Changing a nanobody against a bacterial SRPBCC family protein

The target is a bacterial SRPBCC family protein, or possibly one domain of it: MAKLTVSRTLDAQTDALWKLVRDFGDVRWIPGAEHAKLEGSGPGMVRILGGPDGSVRECLESIDEANQSIVYTITEGLPFPVTGYRATMRVSDAGGKGHLDWSCTFEPAGVPEEEAAKGIETMYGIMLGWIEDCLKG

The starting nanobody, numbered sequentially along its chain: QVQLVESGGGLVQAGGTLKLSCAASGSIGTILTMAWYRQAPGKQRELVASIDLDGDTDYADSVKGRFTISKDNAENTLYLRMNSLKPEDTAVYYCKAAIMRYLRIREYWGQGTQVTVSS

The two are predicted to dock like this:
């Protein structure tokens, strides 16, 4: 079981960050989300990102209001060479700005653990930038 | 809908300079890598130069010291400055980009721009 975390304090208000993260159906921060489809609401809901030539299905497992965290999985279209991907996004306040800890657990599949981890870390870093851009705009 | 549009090709005398541009447009997420390829008549398409997200570059041996790849992230534009051009550089030059939109990476190609180097 491998684990990683990418953390960043964003140029954004903490409440706005949590509101965006908590609302799993709000995909406006994701470039290309015009094809997103939603199934259900709250824990157990699925968001489907992408079009007919390939999509990613993400399932919201839990929302923890007290700790400002969510847990989700990817059930189809996982873009990393791993299995058992399970991610946590936790929001906290850092000096009056929103801080996001984005972590996951996984098993490497067909590649060394370091290579799989670097791929996920790079994508988390990019997506943190998308979130920040969304909240500034 | 991501589009790559090349420009800057044309006819130039040997020893001359050209600057190619490739503009990416549409609903772009994040460009991970961009590259220039070229294809001369009767030859296979070959990598000329590439640049990744971190700005690290790589060049074909045949163009090292003469060509410079660069990018402008604010304008999503890739450049290739070609100095000391030779007739052997005559080819159609293609822009390629690997782009992340949501959790998927896809490759996109431009339609190409002709570079002709006369002796």
């Amino acid at each position: 079981m491998a684990k990683l975390t990418v953390s960043r304090t964003l140029d954004a208000q903490t409440d706005a960050l949590w509101k965006l993260v908590r609302d799993f159906g709000d995909v406006r921060w994701i470039p290309g989300a015009e094809h997103a489809k939603l199934e259900g609401s709250g824990p157990g809901m699925v968001r489907i990102l992408g079009g007919p030539d390939g999509s990613v299905r993400e399932c919201l497992e839990s929302i923890d209001e007290a700790n400002q965290s969510i847990v989700y999985t990817i059930t189809e279209g996982l873009p990393f060479p791993v299995t058992g991907y399970r991610a946590t996004m936790r929001v906290s306040d850092a000096g009056g700005k929103g801080h996001l800890d984005w972590s996951c657990t996984f098993e490497p599949a067909g590649v060394p653990e370091e290579e799989a981890a670097k791929g996920i870390e790079t994508m988390y870093g990019i997506m943190l930038g998308w979130i920040e851009d969304c909240l500034k705009g | 809908q991501v589009q790559l549009v090349e420009s800057g090709g044309g006819l130039v005398q040997a020893g001359g300079t050209l600057k190619l541009s490739c503009a990416a447009s549409g609903s772009i997420g994040t460009i991970l890598t961009m590259a220039w390829y070229r294809q001369a008549p009767g030859k296979q398409r070959e990598l000329v130069a590439s640049i990744d997200l971190d700005g690290d570059t790589d060049y074909a041996d045949s163009v090292k010291g003469r060509f410079t790849i660069s990018k402008d992230n604010a304008e999503n534009t890739l450049y290739l400055r070609m100095n000391s051009l030779k007739p052997e550089d005559t080819a159609v030059y293609y822009c390629k980009a690997a782009i992340m939109r949501y959790l998927r990476i896809r490759e996109y190609w431009g339609q190409g721009t002709q570079v002709t180097v006369s002796s």

All structures and effects described here were predicted by computer, not measured.

The first variant was Met100→Phe, in the binder's CDR3. The methionine lay against a hydrophobic, helical patch of the target formed by Met123, Ile126, Met127 and Trp130. Carrying this change, the binder was predicted to bind about as well as the starting design, which remained the reference. Phenylalanine touched the same residues, suggesting that the patch accepts either greasy side chain.

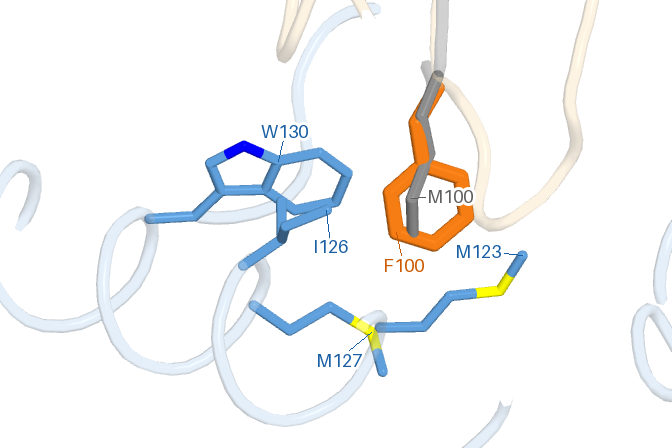
Met100→Phe beside the target's Met123, Ile126, Met127 and Trp130, with the old side chain gray, the new one orange and the target blue. Here and below, any dashes link polar atoms that lie close in one sampled model; only those that persist from model to model count as bonds in the text.

Leu103→Ile altered a CDR3 residue that rested on the target's Val56, Pro79 and Met127. With this change, binding was expected to stay level with the reference, and leucine stayed. Isoleucine kept those contacts, as might be expected of a side chain with the same size and nonpolar character.

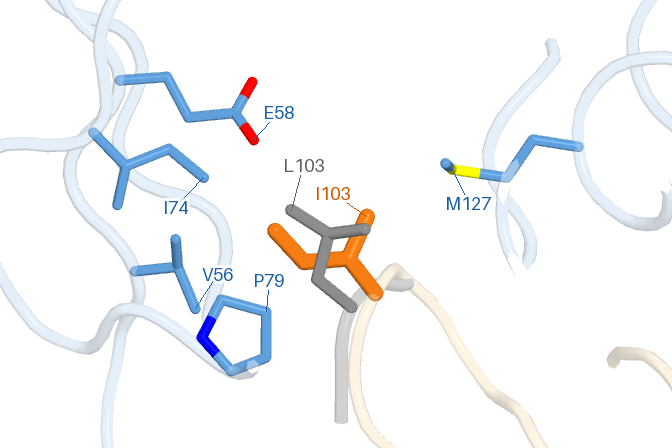
Leu103→Ile with the target's Val56, Glu58, Ile74, Pro79 and Met127.

Gly29→Asn/Tyr102→Ser/Leu103→Asn involved both CDR1 and CDR3. Gly29 grazed the target's Pro31 and Trp130. Tyr102 made a backbone-to-backbone hydrogen bond with the target's Pro31 and leaned on its Gly32 and Gly50, while Leu103 sat in its nonpolar site. This variant's predicted binding was far weaker than the reference's. It could not be placed reliably on the target, so its contacts are unknown. A polar amide may be a poor substitute for leucine here, but no single change can be blamed.

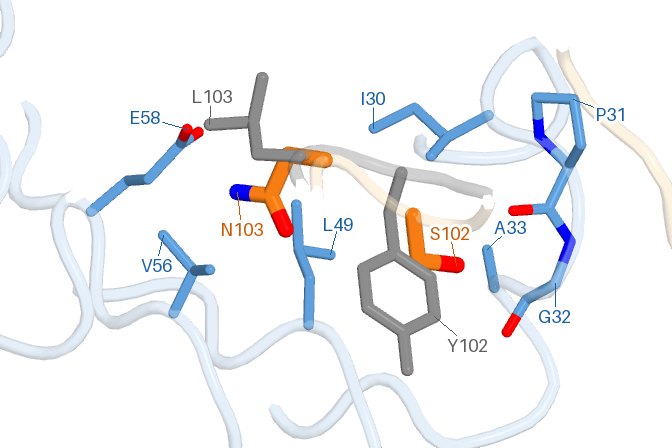
Tyr102→Ser and Leu103→Asn, laid onto the earlier design's pose, near the target's Ile30, Pro31, Gly32, Leu49 and Val56.

Tyr102→Gly/Leu103→Gly/Ile105→Ser changed the same CDR3 pair along with Ile105, which touched the target's Met123. Predicted affinity fell far below the reference, again without a trustworthy binding pose. Together these changes stripped away much nonpolar surface, and the glycines may also have made the loop floppier.

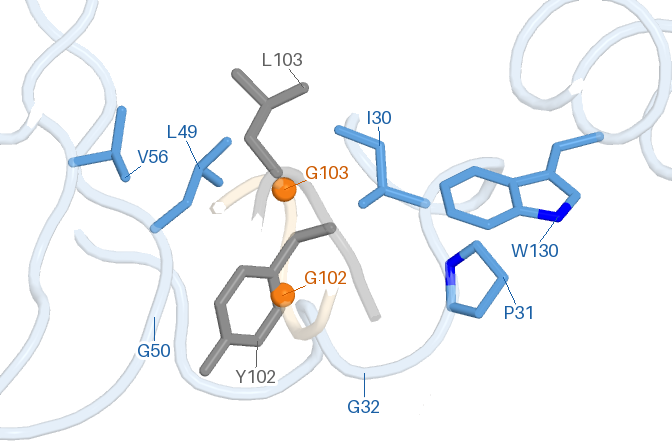
Tyr102→Gly and Leu103→Gly near the target's Ile30, Pro31, Gly32, Leu49, Gly50 and Val56.

Tyr102→Ala shortened the binder residue that lay against the target's Gly32 and Gly50 and bonded to Pro31. With alanine, the nanobody was probably a stronger binder, and it became the new reference. The hydrogen bond to Pro31 survived, since it needs only backbone atoms, as did the contact with Gly32. The neighboring Leu103 now reached the target's Ile30. Losing the ring may have let CDR3 settle more snugly, which also suggests that its removal alone did not explain the two preceding results.

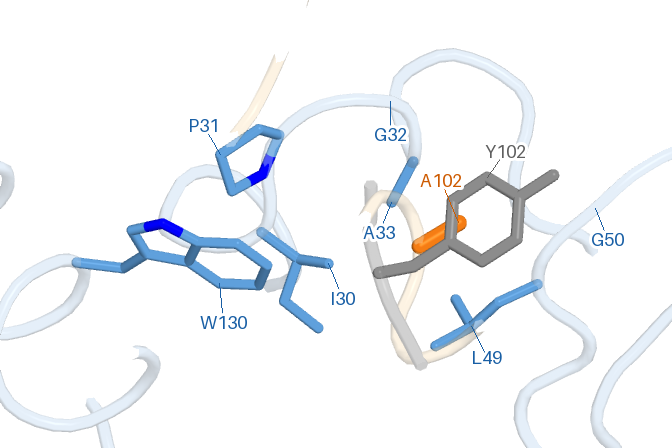
Tyr102→Ala with the target's Ile30, Pro31, Gly32, Ala33, Leu49, Gly50 and Trp130.

Next came Thr30→Arg/Leu32→Phe/Arg106→Lys. In CDR1, Thr30 touched the target's Ile126 and hydrogen-bonded to its Trp130, while Leu32 only brushed Ile126. In CDR3, Arg106 bonded to the backbone of the target's Asp53. Binding was expected to drop sharply relative to the reference, and no dependable pose emerged. Larger CDR1 side chains may have crowded the target's helix, though the lysine could also have contributed.

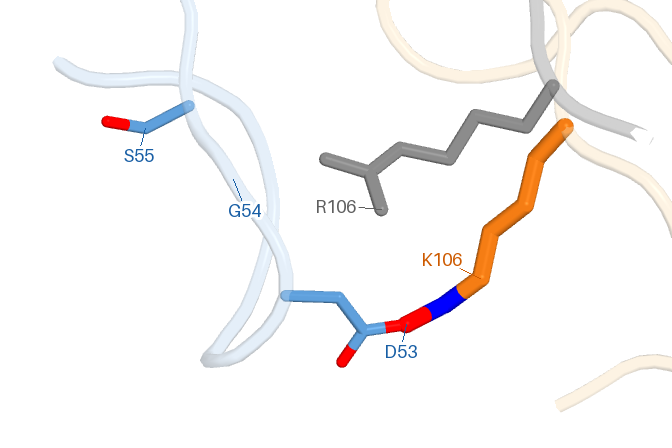
Arg106→Lys near the target's Asp53, Gly54 and Ser55.

Leu103→Tyr put an aromatic ring where the binder's leucine now met the target's Ile30, Leu49 and Met127. Modelled binding for this variant was weaker than for the reference. Tyrosine touched the target's Leu49, Val56, Glu58, Pro79, Met123 and Met127 and hydrogen-bonded to Glu58, while the binder's Arg101 gained a salt bridge to the target's Glu34. However, the binder's Met100 lost the target's Met127, and its Arg104 lost Val56. The ring seems to have won its contacts by disturbing its neighbors.

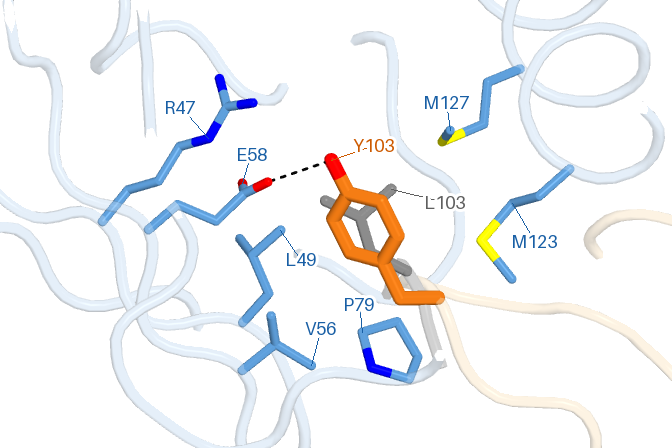
Leu103→Tyr with the target's Arg47, Leu49, Val56, Glu58, Pro79, Met123 and Met127.

Thr30→Trp replaced the small CDR1 residue that contacted the target's Ile126 and Trp130. Predicted affinity was greatly diminished against the reference, and the binder had no convincing position on the target. Tryptophan lacks threonine's hydroxyl and is probably too bulky for this spot. The same problem may have affected arginine here.

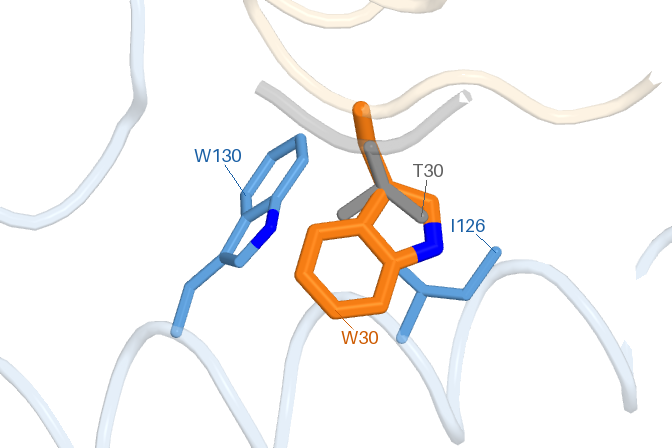
Thr30→Trp beside the target's Ile126 and Trp130.

In Leu32→Met/Leu103→Phe/Arg104→Ser, Leu32 had been at the fringe of the target's Ile126, and Leu103 against Ile30, Leu49 and Met127. Arg104 had stretched along the target's Gly54, Ser55 and Val56, bonding to the Gly54 backbone. Carrying these changes, the nanobody was probably a weaker binder than the reference. Methionine settled against Ile126 and phenylalanine added the target's Trp29, Val56, Glu58 and Trp130, but serine held no lasting contact. The effects cannot be separated, although the result fits the idea that a ring at binder position 103 is unhelpful.

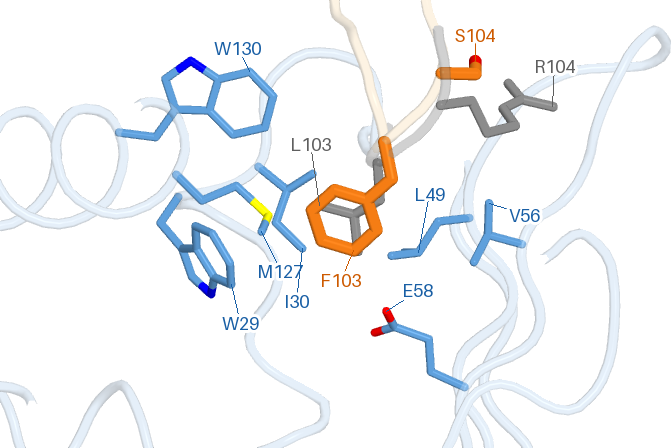
Leu103→Phe and Arg104→Ser with the target's Trp29, Ile30, Leu49, Val56, Glu58, Met127 and Trp130.

Gly29→Val added a side chain where CDR1 passed lightly over the target's Pro31 and Trp130. Binding was expected to decrease greatly relative to the reference. Valine made fuller contact with both residues, so the contacts do not explain the loss. The loop may need glycine's backbone freedom, which would also fit the earlier variant containing asparagine here.

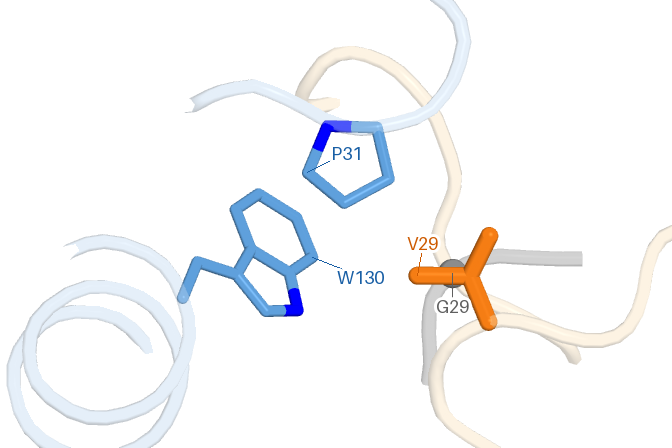
Gly29→Val beside the target's Pro31 and Trp130.

Thr30→Ser/Arg101→Gly/Arg106→Leu trimmed the binder's threonine at the target's Ile126 and Trp130 and removed two CDR3 arginines. Arg101 had skimmed the target's Pro31, Gly32 and Trp130, and Arg106 had bonded to its Asp53 backbone. This variant's computed binding was weaker than the reference's. Serine preserved the hydrogen bond to Trp130, but Gly101 and Leu106 made only faint contact, and the binder's Leu103 lost the target's Ile30. Removing positive charge near the target's acidic Glu34 and Asp53 is a plausible cause.

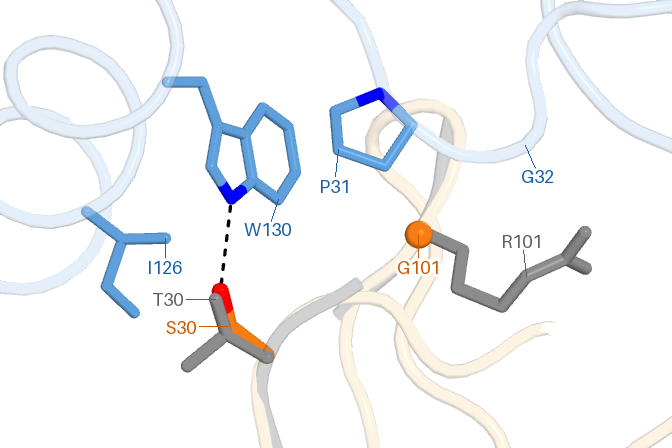
Thr30→Ser and Arg101→Gly with the target's Pro31, Gly32, Ile126 and Trp130.

Met100→Phe was then tried on the binder containing Ala102, where methionine still lay against the target's Met123, Ile126, Met127 and Trp130. Predicted affinity improved, and this variant became the reference. Phenylalanine touched the same residues, so the contacts alone do not account for the gain. Since the change had been neutral alongside Tyr102, the rigid ring may fit better once that tyrosine is gone.

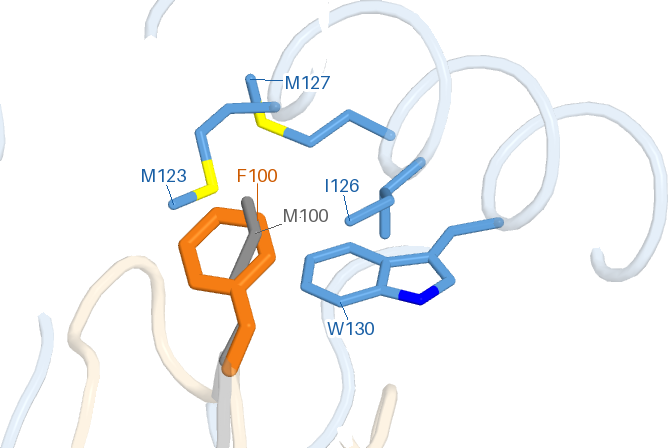
Met100→Phe with the target's Met123, Ile126, Met127 and Trp130.

Ser27→Thr added a methyl group to a CDR1 residue that hydrogen-bonded to the target's Glu34. With it, the nanobody was probably no different a binder from the reference, which was kept. Threonine gave up that bond and rested on the target's Pro31, while the binder's Arg104 gained a salt bridge to the target's Asp53. The gains and loss may have cancelled.

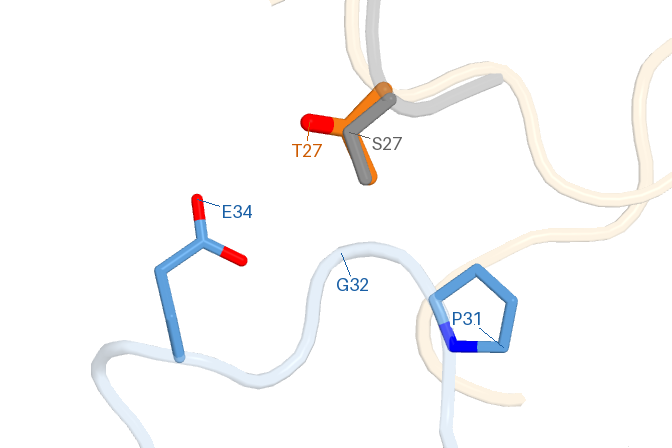
Ser27→Thr near the target's Pro31, Gly32 and Glu34.

Leu53→Arg changed a CDR2 residue in only glancing contact with the target's Thr122 and Ile126. Binding was expected to remain level with the reference, and the change was not kept. Arginine lay against Ile126 but formed no salt bridge, suggesting that this position at the rim contributes little.

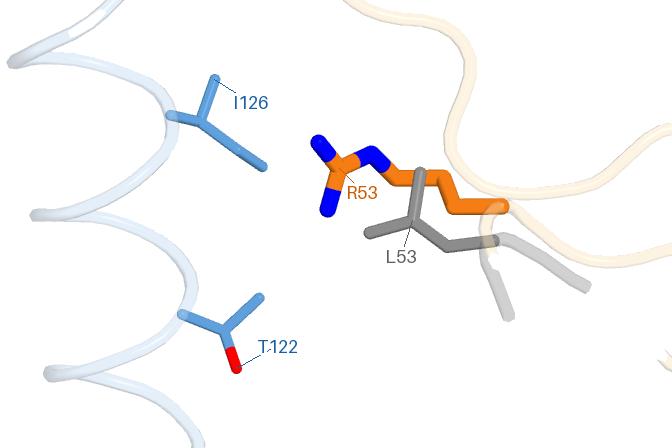
Leu53→Arg beside the target's Thr122 and Ile126.

Arg101→Leu swapped a charged binder side chain, loosely touching the target's Pro31, Gly32 and Trp130, for a nonpolar one. The variant's predicted binding was weaker than the reference's, even though leucine sat more firmly on Pro31 and Gly32. Arginine may offer an attraction to the target's nearby Glu34 that neither leucine nor the earlier glycine could supply.

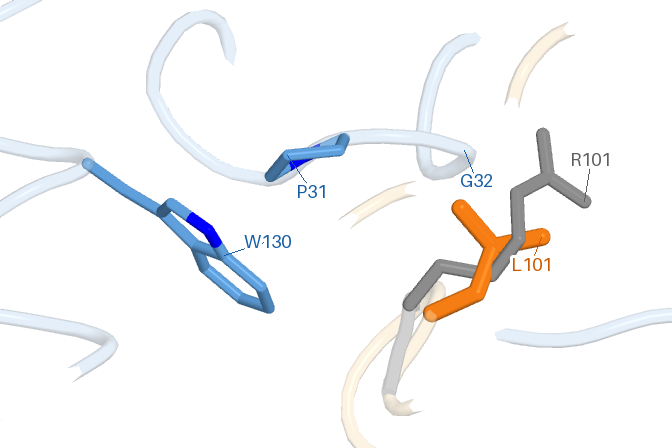
Arg101→Leu with the target's Pro31, Gly32 and Trp130.

Ser27→Thr/Ala98→Arg/Arg104→Thr combined the CDR1 change with two in CDR3. Ser27 bonded to the target's Glu34, and Ala98 had no persistent contact. Arg104 lay along the target's Gly54 and Val56 and bonded to the backbone of Asp53 and Gly54. Predicted affinity rose above the reference, and all three changes were kept. Thr27 rested on the target's Pro31 and Thr104 on its Gly50, while Arg98 made no regular contact. The binder's Arg101 gained a salt bridge to Glu34, and its Ala102 added a backbone hydrogen bond to Gly50. Ser27→Thr had been neutral alone, so the gain probably involved one or both CDR3 changes, perhaps by reshaping the loop.

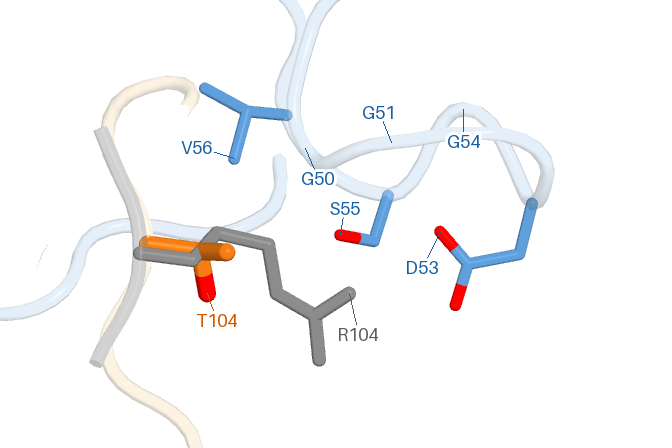
Arg104→Thr near the target's Gly50, Gly51, Asp53, Gly54, Ser55 and Val56.

That variant was the best overall, with a confidently modelled interface and far stronger predicted binding than the start. It carried Ser27→Thr/Ala98→Arg/Met100→Phe/Tyr102→Ala/Arg104→Thr.

Its sequence: QVQLVESGGGLVQAGGTLKLSCAASGTIGTILTMAWYRQAPGKQRELVASIDLDGDTDYADSVKGRFTISKDNAENTLYLRMNSLKPEDTAVYYCKARIFRALTIREYWGQGTQVTVSS

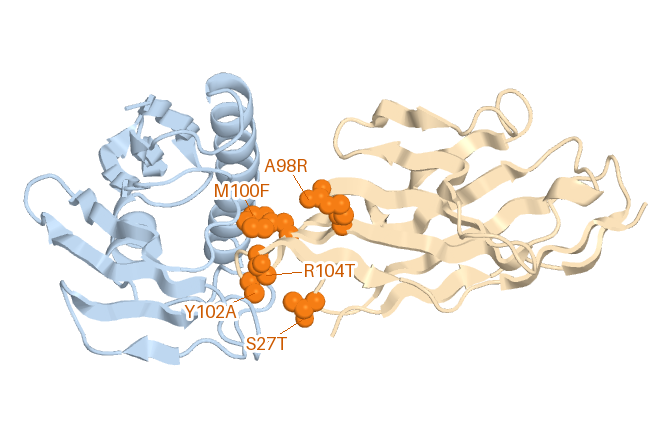
The final complex, with the target pale blue, the binder pale orange and the side chains that differ from the start as orange spheres.

Against this target, the predictions favor a binder that covers the helical patch of Met123, Ile126, Met127 and Trp130, using phenylalanine at binder position 100 with Ile105 alongside. They favor a small residue at 102, whose backbone bonds to the target's Pro31 and Gly50, and a medium aliphatic side chain at 103, against the target's Ile30 and Leu49. In CDR1 they favor glycine at 29 and a small hydroxyl-bearing residue at 30, bonding to the target's Trp130. At the edges, the binder's Arg101 and Arg106 pair with the target's Glu34 and Asp53, while position 104 does not need arginine.

The predictions argue against bulk at binder positions 29 and 30, a ring at 103, loss of the charge at 101, and stripping several nonpolar side chains from CDR3 at once. Extra contacts often came with weaker predicted binding, so the fit of the whole loop appears to matter more than how much any one side chain touches.